User: What chemical problem does Rpo8, a subunit of the Acidianus RNA polymerase, pose for a nanobody?

The target is: MQSNTTEFKEDGIVNSIEAGALRDLYIVKINTDNINISLDVTRQINIFNKDEKVTIIISRTRPNFTDNDFCGQGYIVTEKKSDHGYVTIISLYGLIVRIESQQSFINKYGFNIMDHVYFCAIKS

The starting nanobody is: QVQLVESGGGLVQAGGSLRLSCAASGRTSGLYMMGWFRQAPGKEREFVAAISWSNGITYYADSVKGRFTISRDNAKNTVYLQMNSLKPEDTAVYYCAAFFLEEDEEIDWLEEYWGQGTQVTVSS

Folding the sequences together gives this model.
């Protein structure tokens, strides 16, 4: 056996940045070929612009990144099955990453509930 | 407002047992999951075990499977961690965590609460 690849890595596009339910909370929506992401950010940490290209990495190992990138770490708290696919929720210690996919995200990419993961959006 | 109160830590010889408990107080509507994390000196906080509040499904870190058992008392909003066959590498501050999730919202909100920690020391 030989695989030690990144668990998830795909290019995506920032589709929208929307006001959240709370003041100074924004929801960044990012689409890749296989998943749709809703990411909580505060105004102070938001580095995203609409229509911007990013590389999304979700990995148990810490990826390389710079101060110009968004990276957080946390845990996969749950994956819920719905009529239209699956919703996987990652907590970055308070900020939520919500992943929508047609197939189970954790099964397809080899994750488990309560895995420690890095979530990064690389702008380079 | 939610408070988490841990108890049951202490000093024990290798091969011994300890039982941790954590009671959640305040409002507990939306309680989704409770669990335990630990942090040894010079290391990052790591997942130990968790239990889903709605269906009782349990999750364990590989390093504790077969030795630790998580359980709950829903009436008391209390989670327990039975730690058997303790090893020196289990020495850490153990933190109780509670996760609250609103499943009916367009944008999921995850709130996390943490206890102050209880020291577990396992001597050889």

Reply: The site is mostly strands, where greasy side chains lie beside hydroxyls and positive charges. A binder must cover the former without burying the latter unpartnered. All structures and outcomes here are computed from modelled interfaces, not measured. Numbering is sequential along each chain, not an antibody scheme.

User: Would the Y32F/L101I variant outcompete the starting nanobody?

Reply: No, it is predicted to lose. In CDR1, Y32 rests against target V77 and T78 and hydrogen-bonds to T78; in CDR3, L101 touches target I89. Phenylalanine lacks the hydroxyl, and isoleucine branches nearer the backbone. Either might matter, but no reliable pose emerges.

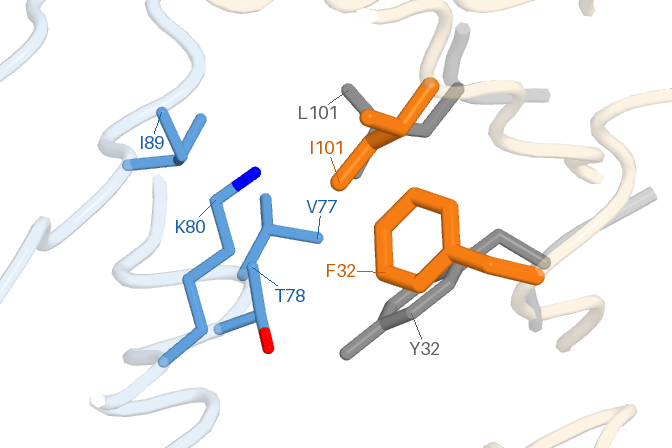
Y32F/L101I near V77, T78, K80 and I89, with old side chains gray, new ones orange and target residues blue. Here and below, any dashes link polar atoms that lie close in one sampled model; only those that persist from model to model count as bonds in the text.

User: Quick check on D108Y/E112F: gain, loss or wash?

Reply: A large predicted loss. Both lie in CDR3: D108 forms a salt bridge with target K80, while E112 hydrogen-bonds to target S91 and the G94 backbone. Bulky rings replace both carboxylates, and the model cannot place the variant confidently.

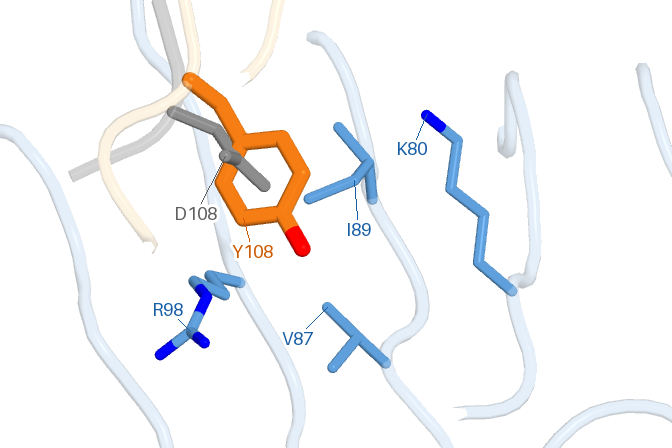
D108Y with target K80, V87, I89 and R98.

User: Explain what Y59A/E106Q does to binding.

Reply: It severely impairs predicted binding. Y59 in CDR2 leans on target I113, whereas E106 in CDR3 has no lasting contact. Losing the ring is the likelier cause, though the pose is uncertain.

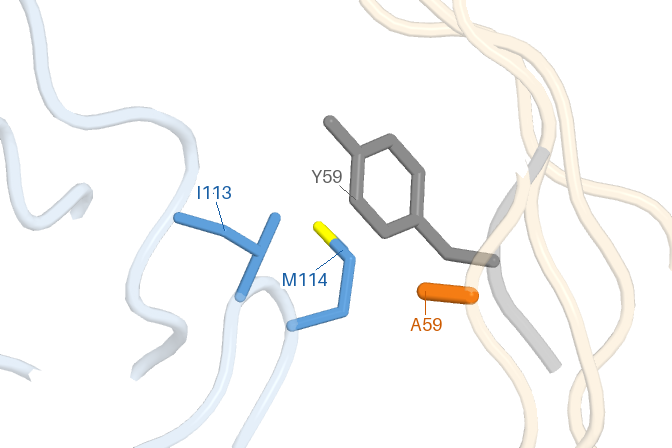
Y59A with target I113 and M114.

User: Would Y32H/I107T beat the starting nanobody?

Reply: Yes, plausibly it would. H32 gives up target V77 but keeps a hydrogen bond to T78. In CDR3, T107 trades a greasy contact with target I27 for a hydrogen bond to R98. Both suit polar partners, which may outweigh framework R45 losing its backbone bond to target Y75. This becomes the working design.

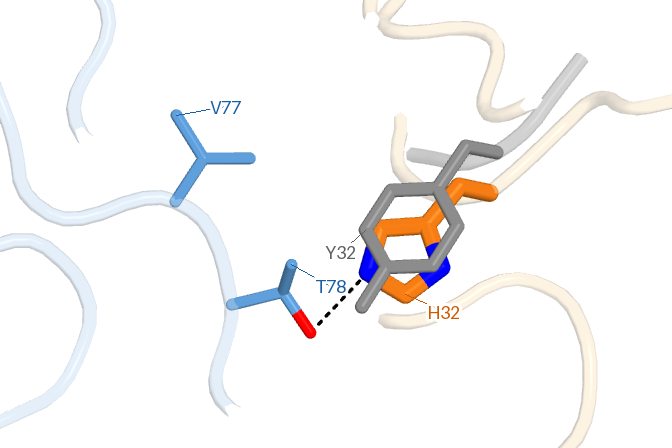
Y32H with target V77 and T78.

User: Is F99Q/D108H a gain, a loss or a wash?

Reply: A heavy loss, as modelled. At CDR3 position 99, glutamine still touches target V77 and adds a hydrogen bond to Y75. H108 exchanges the K80 salt bridge for a backbone bond to target R98. The pose shifts and framework F47 leaves Y75, so the new bonds may come at the cost of overall fit.

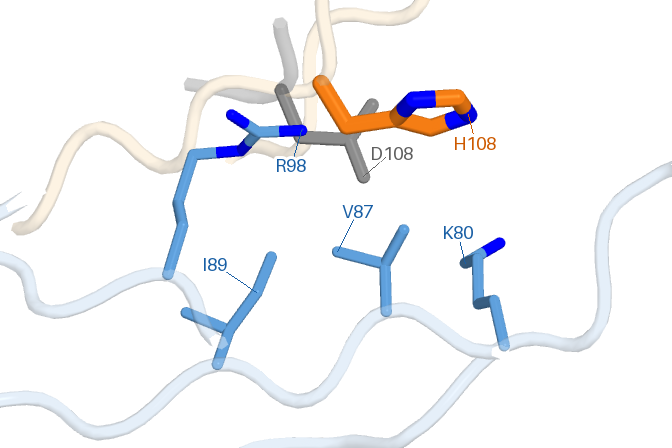
D108H with target K80, V87, I89 and R98.

User: What does E106D/T107W do to binding?

Reply: It leaves predicted binding about unchanged. Neither acid at 106 engages the target, and W107 drops the bond to R98 without finding another partner. That bond appears dispensable, and the working design stays.

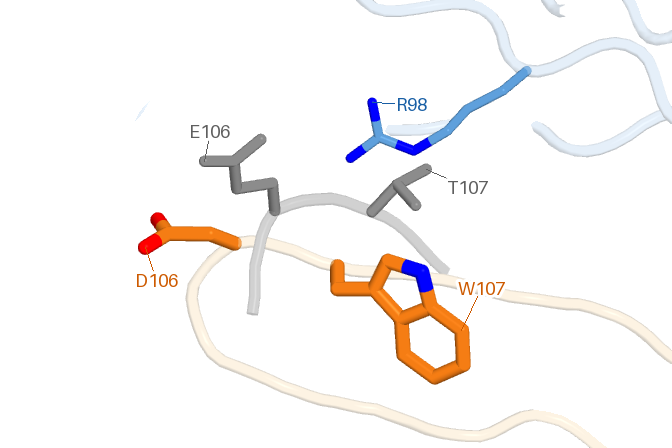
T107W/E106D with target R98.

User: Would D108V/E112A outcompete the working design?

Reply: No, it is expected to lose badly. V108 touches target K80 and V87 but cannot form the salt bridge. A112 loses the bonds to target S91 and G94 and the contact with Y93. These small side chains probably return too little for what is lost.

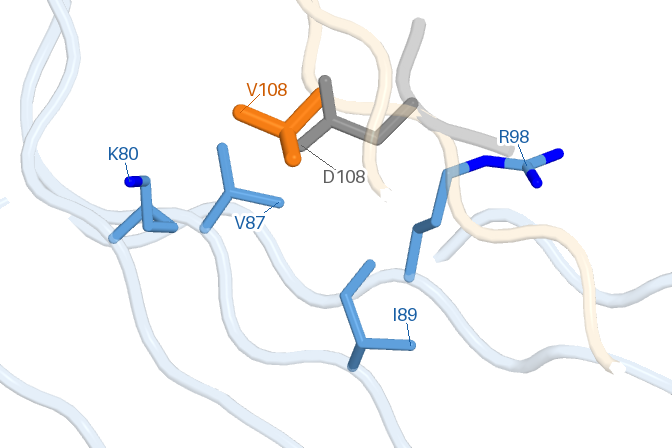
D108V with target K80, V87, I89 and R98.

User: And D108F/W109T: gain, loss or wash?

Reply: A predicted gain. F108 lies across target K80, V87 and I89, and its backbone bonds to R98. W109 has no stable contact in the working design, and T109 only grazes R98. Salt bridges from binder D108 and E103 to K80 both vanish, but a ring covering the lysine's hydrocarbon stem and its greasy neighbours may compensate. Both replacements carry forward.

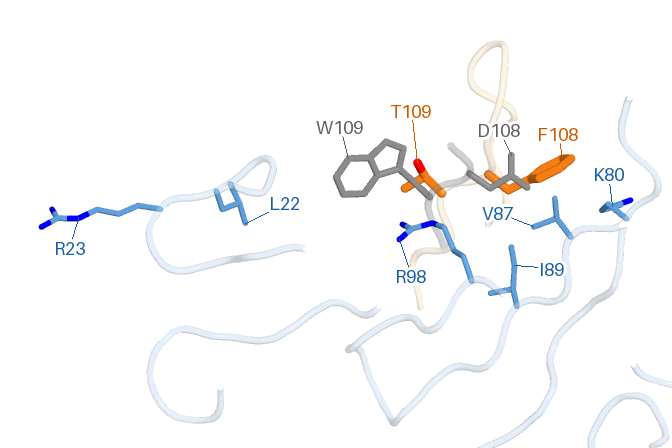
D108F/W109T with target L22, R23, K80, V87, I89 and R98.

User: Explain the effect of Y59Q/T109R.

Reply: It weakens modelled binding. Y59 now sits against target I113 and M114, which glutamine only brushes. R109 trades a faint touch on target R98 for another on A21. Thinner cover of the hydrophobic pair is a reasonable explanation.

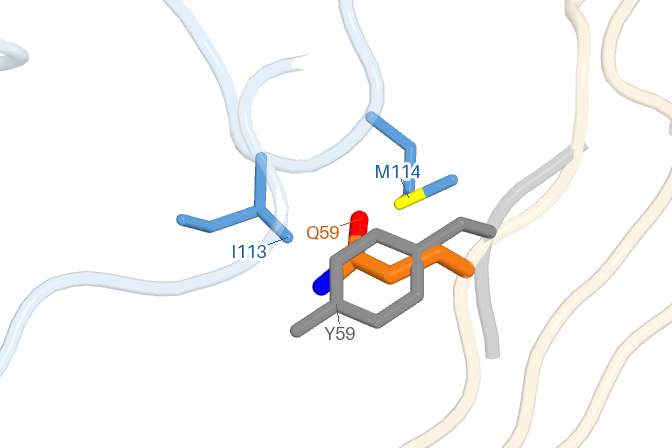
Y59Q with target I113 and M114.

User: Would Y59F/F99M beat the working design?

Reply: No, it is predicted to fall far behind. F59 retains target I113 and M114, while M99 moves from V77 to Y75. Binder E112 gains a bond to Y75, but F47 loses its hold there and H32 loses its bond to T78. F47 also lets go in the F99Q variant, suggesting that F99 helps seat the binder.

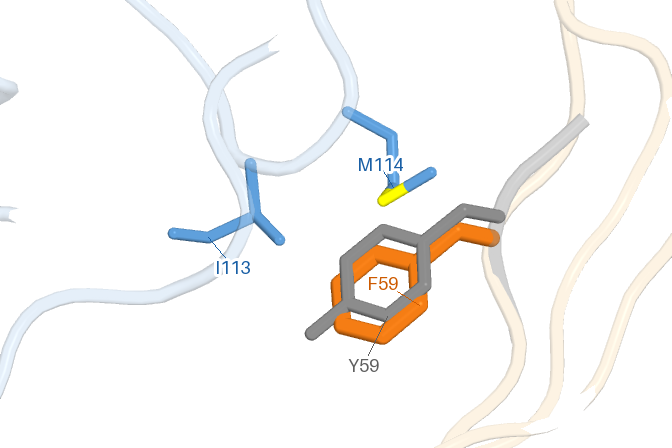
Y59F with target I113 and M114.

User: Gain, loss or wash for F99D/L110P?

Reply: A large computed loss, with no dependable pose. Aspartate brings charge to where F99 meets target V77. Proline constrains the CDR3 backbone and removes a leucine nestled among target V77, I89 and I96. Either could disrupt this hydrophobic centre.

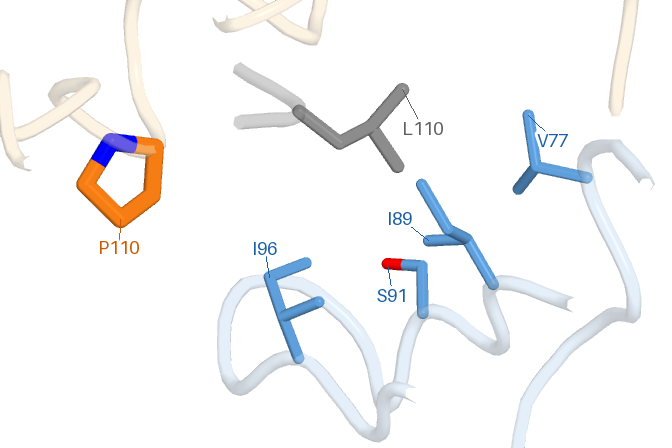
L110P laid onto the earlier design's pose, with target V77, I89, S91 and I96.

User: What does S54E/E112L do to binding?

Reply: It enhances predicted binding. S54 in CDR2 has no steady partner, whereas E54 forms a salt bridge with target K80. L112 gives up the bonds to S91 and G94 but stays against Y93, a suitable surface for leucine. Binder L110 gains target S91 and T107 again bonds to R98, while framework F37 leaves M114. The pair joins the working design, with the credit unresolved.

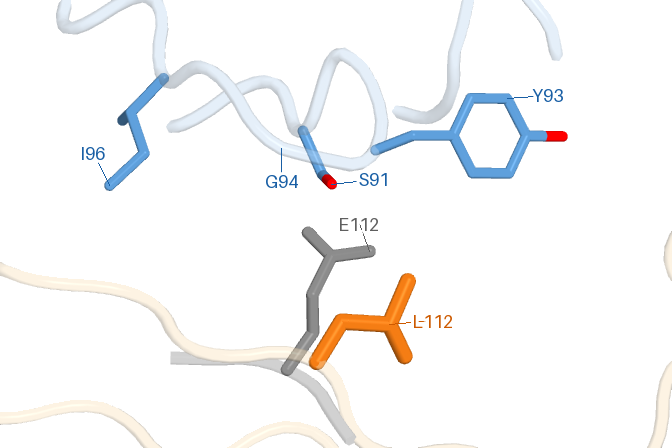
E112L with target S91, Y93, G94 and I96.

User: Would Y59L/F108L outcompete the working design?

Reply: No, it is expected to lose by a wide margin. Both leucines keep the rings' partners, so those contacts do not explain it. Elsewhere F37 regains target M114, but T107, L110 and L112 lose R98, S91 and Y93 respectively. Perhaps smaller side chains seat CDR3 differently.

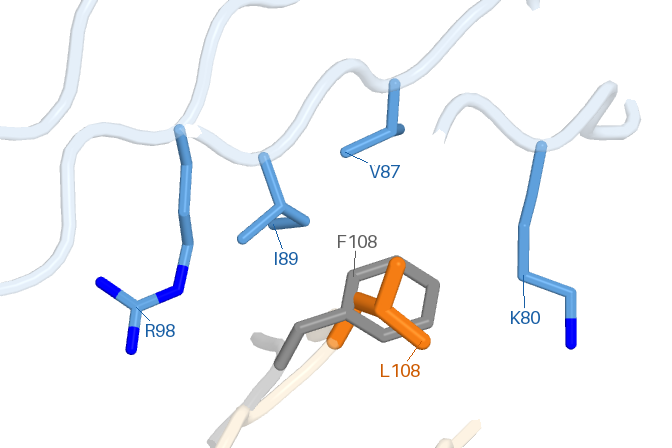
F108L with target K80, V87, I89 and R98.

User: Quick check on E105G/E111S: gain, loss or wash?

Reply: A predicted wash. Neither CDR3 position holds the target before or after, so these charges seem to contribute little. The working design stays.

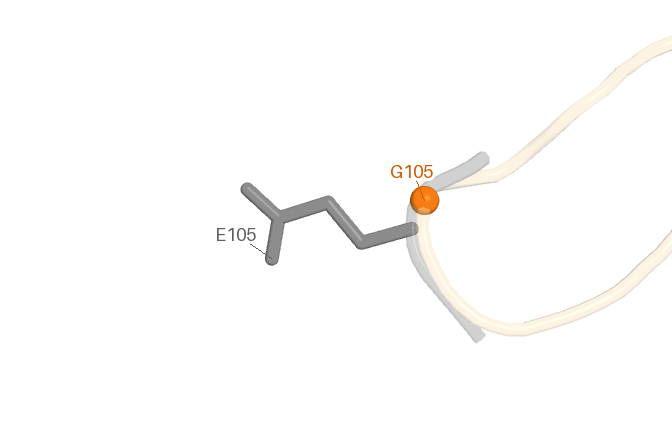
E105G, with no target residue close enough to draw.

User: Explain what Y59D/F99V does to binding.

Reply: It greatly impairs predicted binding, and no trustworthy pose remains. Aspartate is a poor match for target I113 and M114, and valine has less reach toward V77 than phenylalanine.

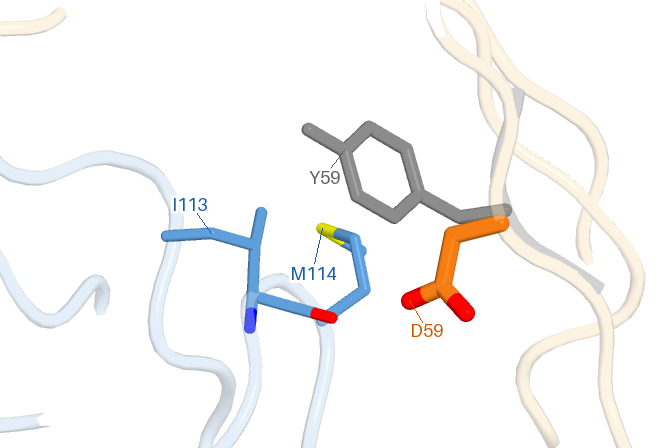
Y59D laid onto the earlier design's pose, with target I113 and M114.

User: Which design is best overall?

Reply: The one carrying Y32H/S54E/I107T/D108F/W109T/E112L. It is predicted to bind far better than the start, with a confidently modelled interface.

Its sequence is: QVQLVESGGGLVQAGGSLRLSCAASGRTSGLHMMGWFRQAPGKEREFVAAISWENGITYYADSVKGRFTISRDNAKNTVYLQMNSLKPEDTAVYYCAAFFLEEDEETFTLELYWGQGTQVTVSS

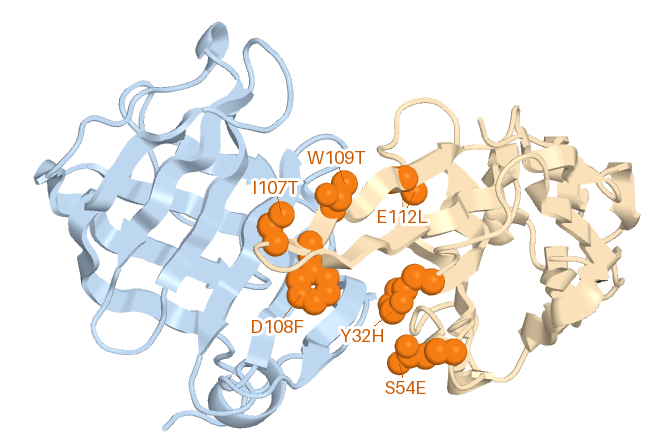
The final complex, target pale blue and binder pale orange, with side chains that differ from the start as orange spheres.

User: What does this target want from a binder?

Reply: The predictions favor broad hydrophobic cover. On the binder, that means F99 against target V77, F108 across K80, V87 and I89, and L110 among V77, I89, S91 and I96. Y59 covers target I113 and M114, helped at M114 by M33 and F47. Framework F37 and F47 meet target Y75, while L112 and W114 meet Y93.

Around this, they favor polar partners: histidine at 32 beside target T78, an acid at 54 for K80 and, less crucially, threonine at 107 for R98. Binder positions 105, 106 and 111 appear tolerant.

Avoid replacing Y59 or F99, shrinking F108, or putting proline at 110, since every such variant fares worse in the predictions. Each step changes two residues, however, so these single-position preferences remain inferences.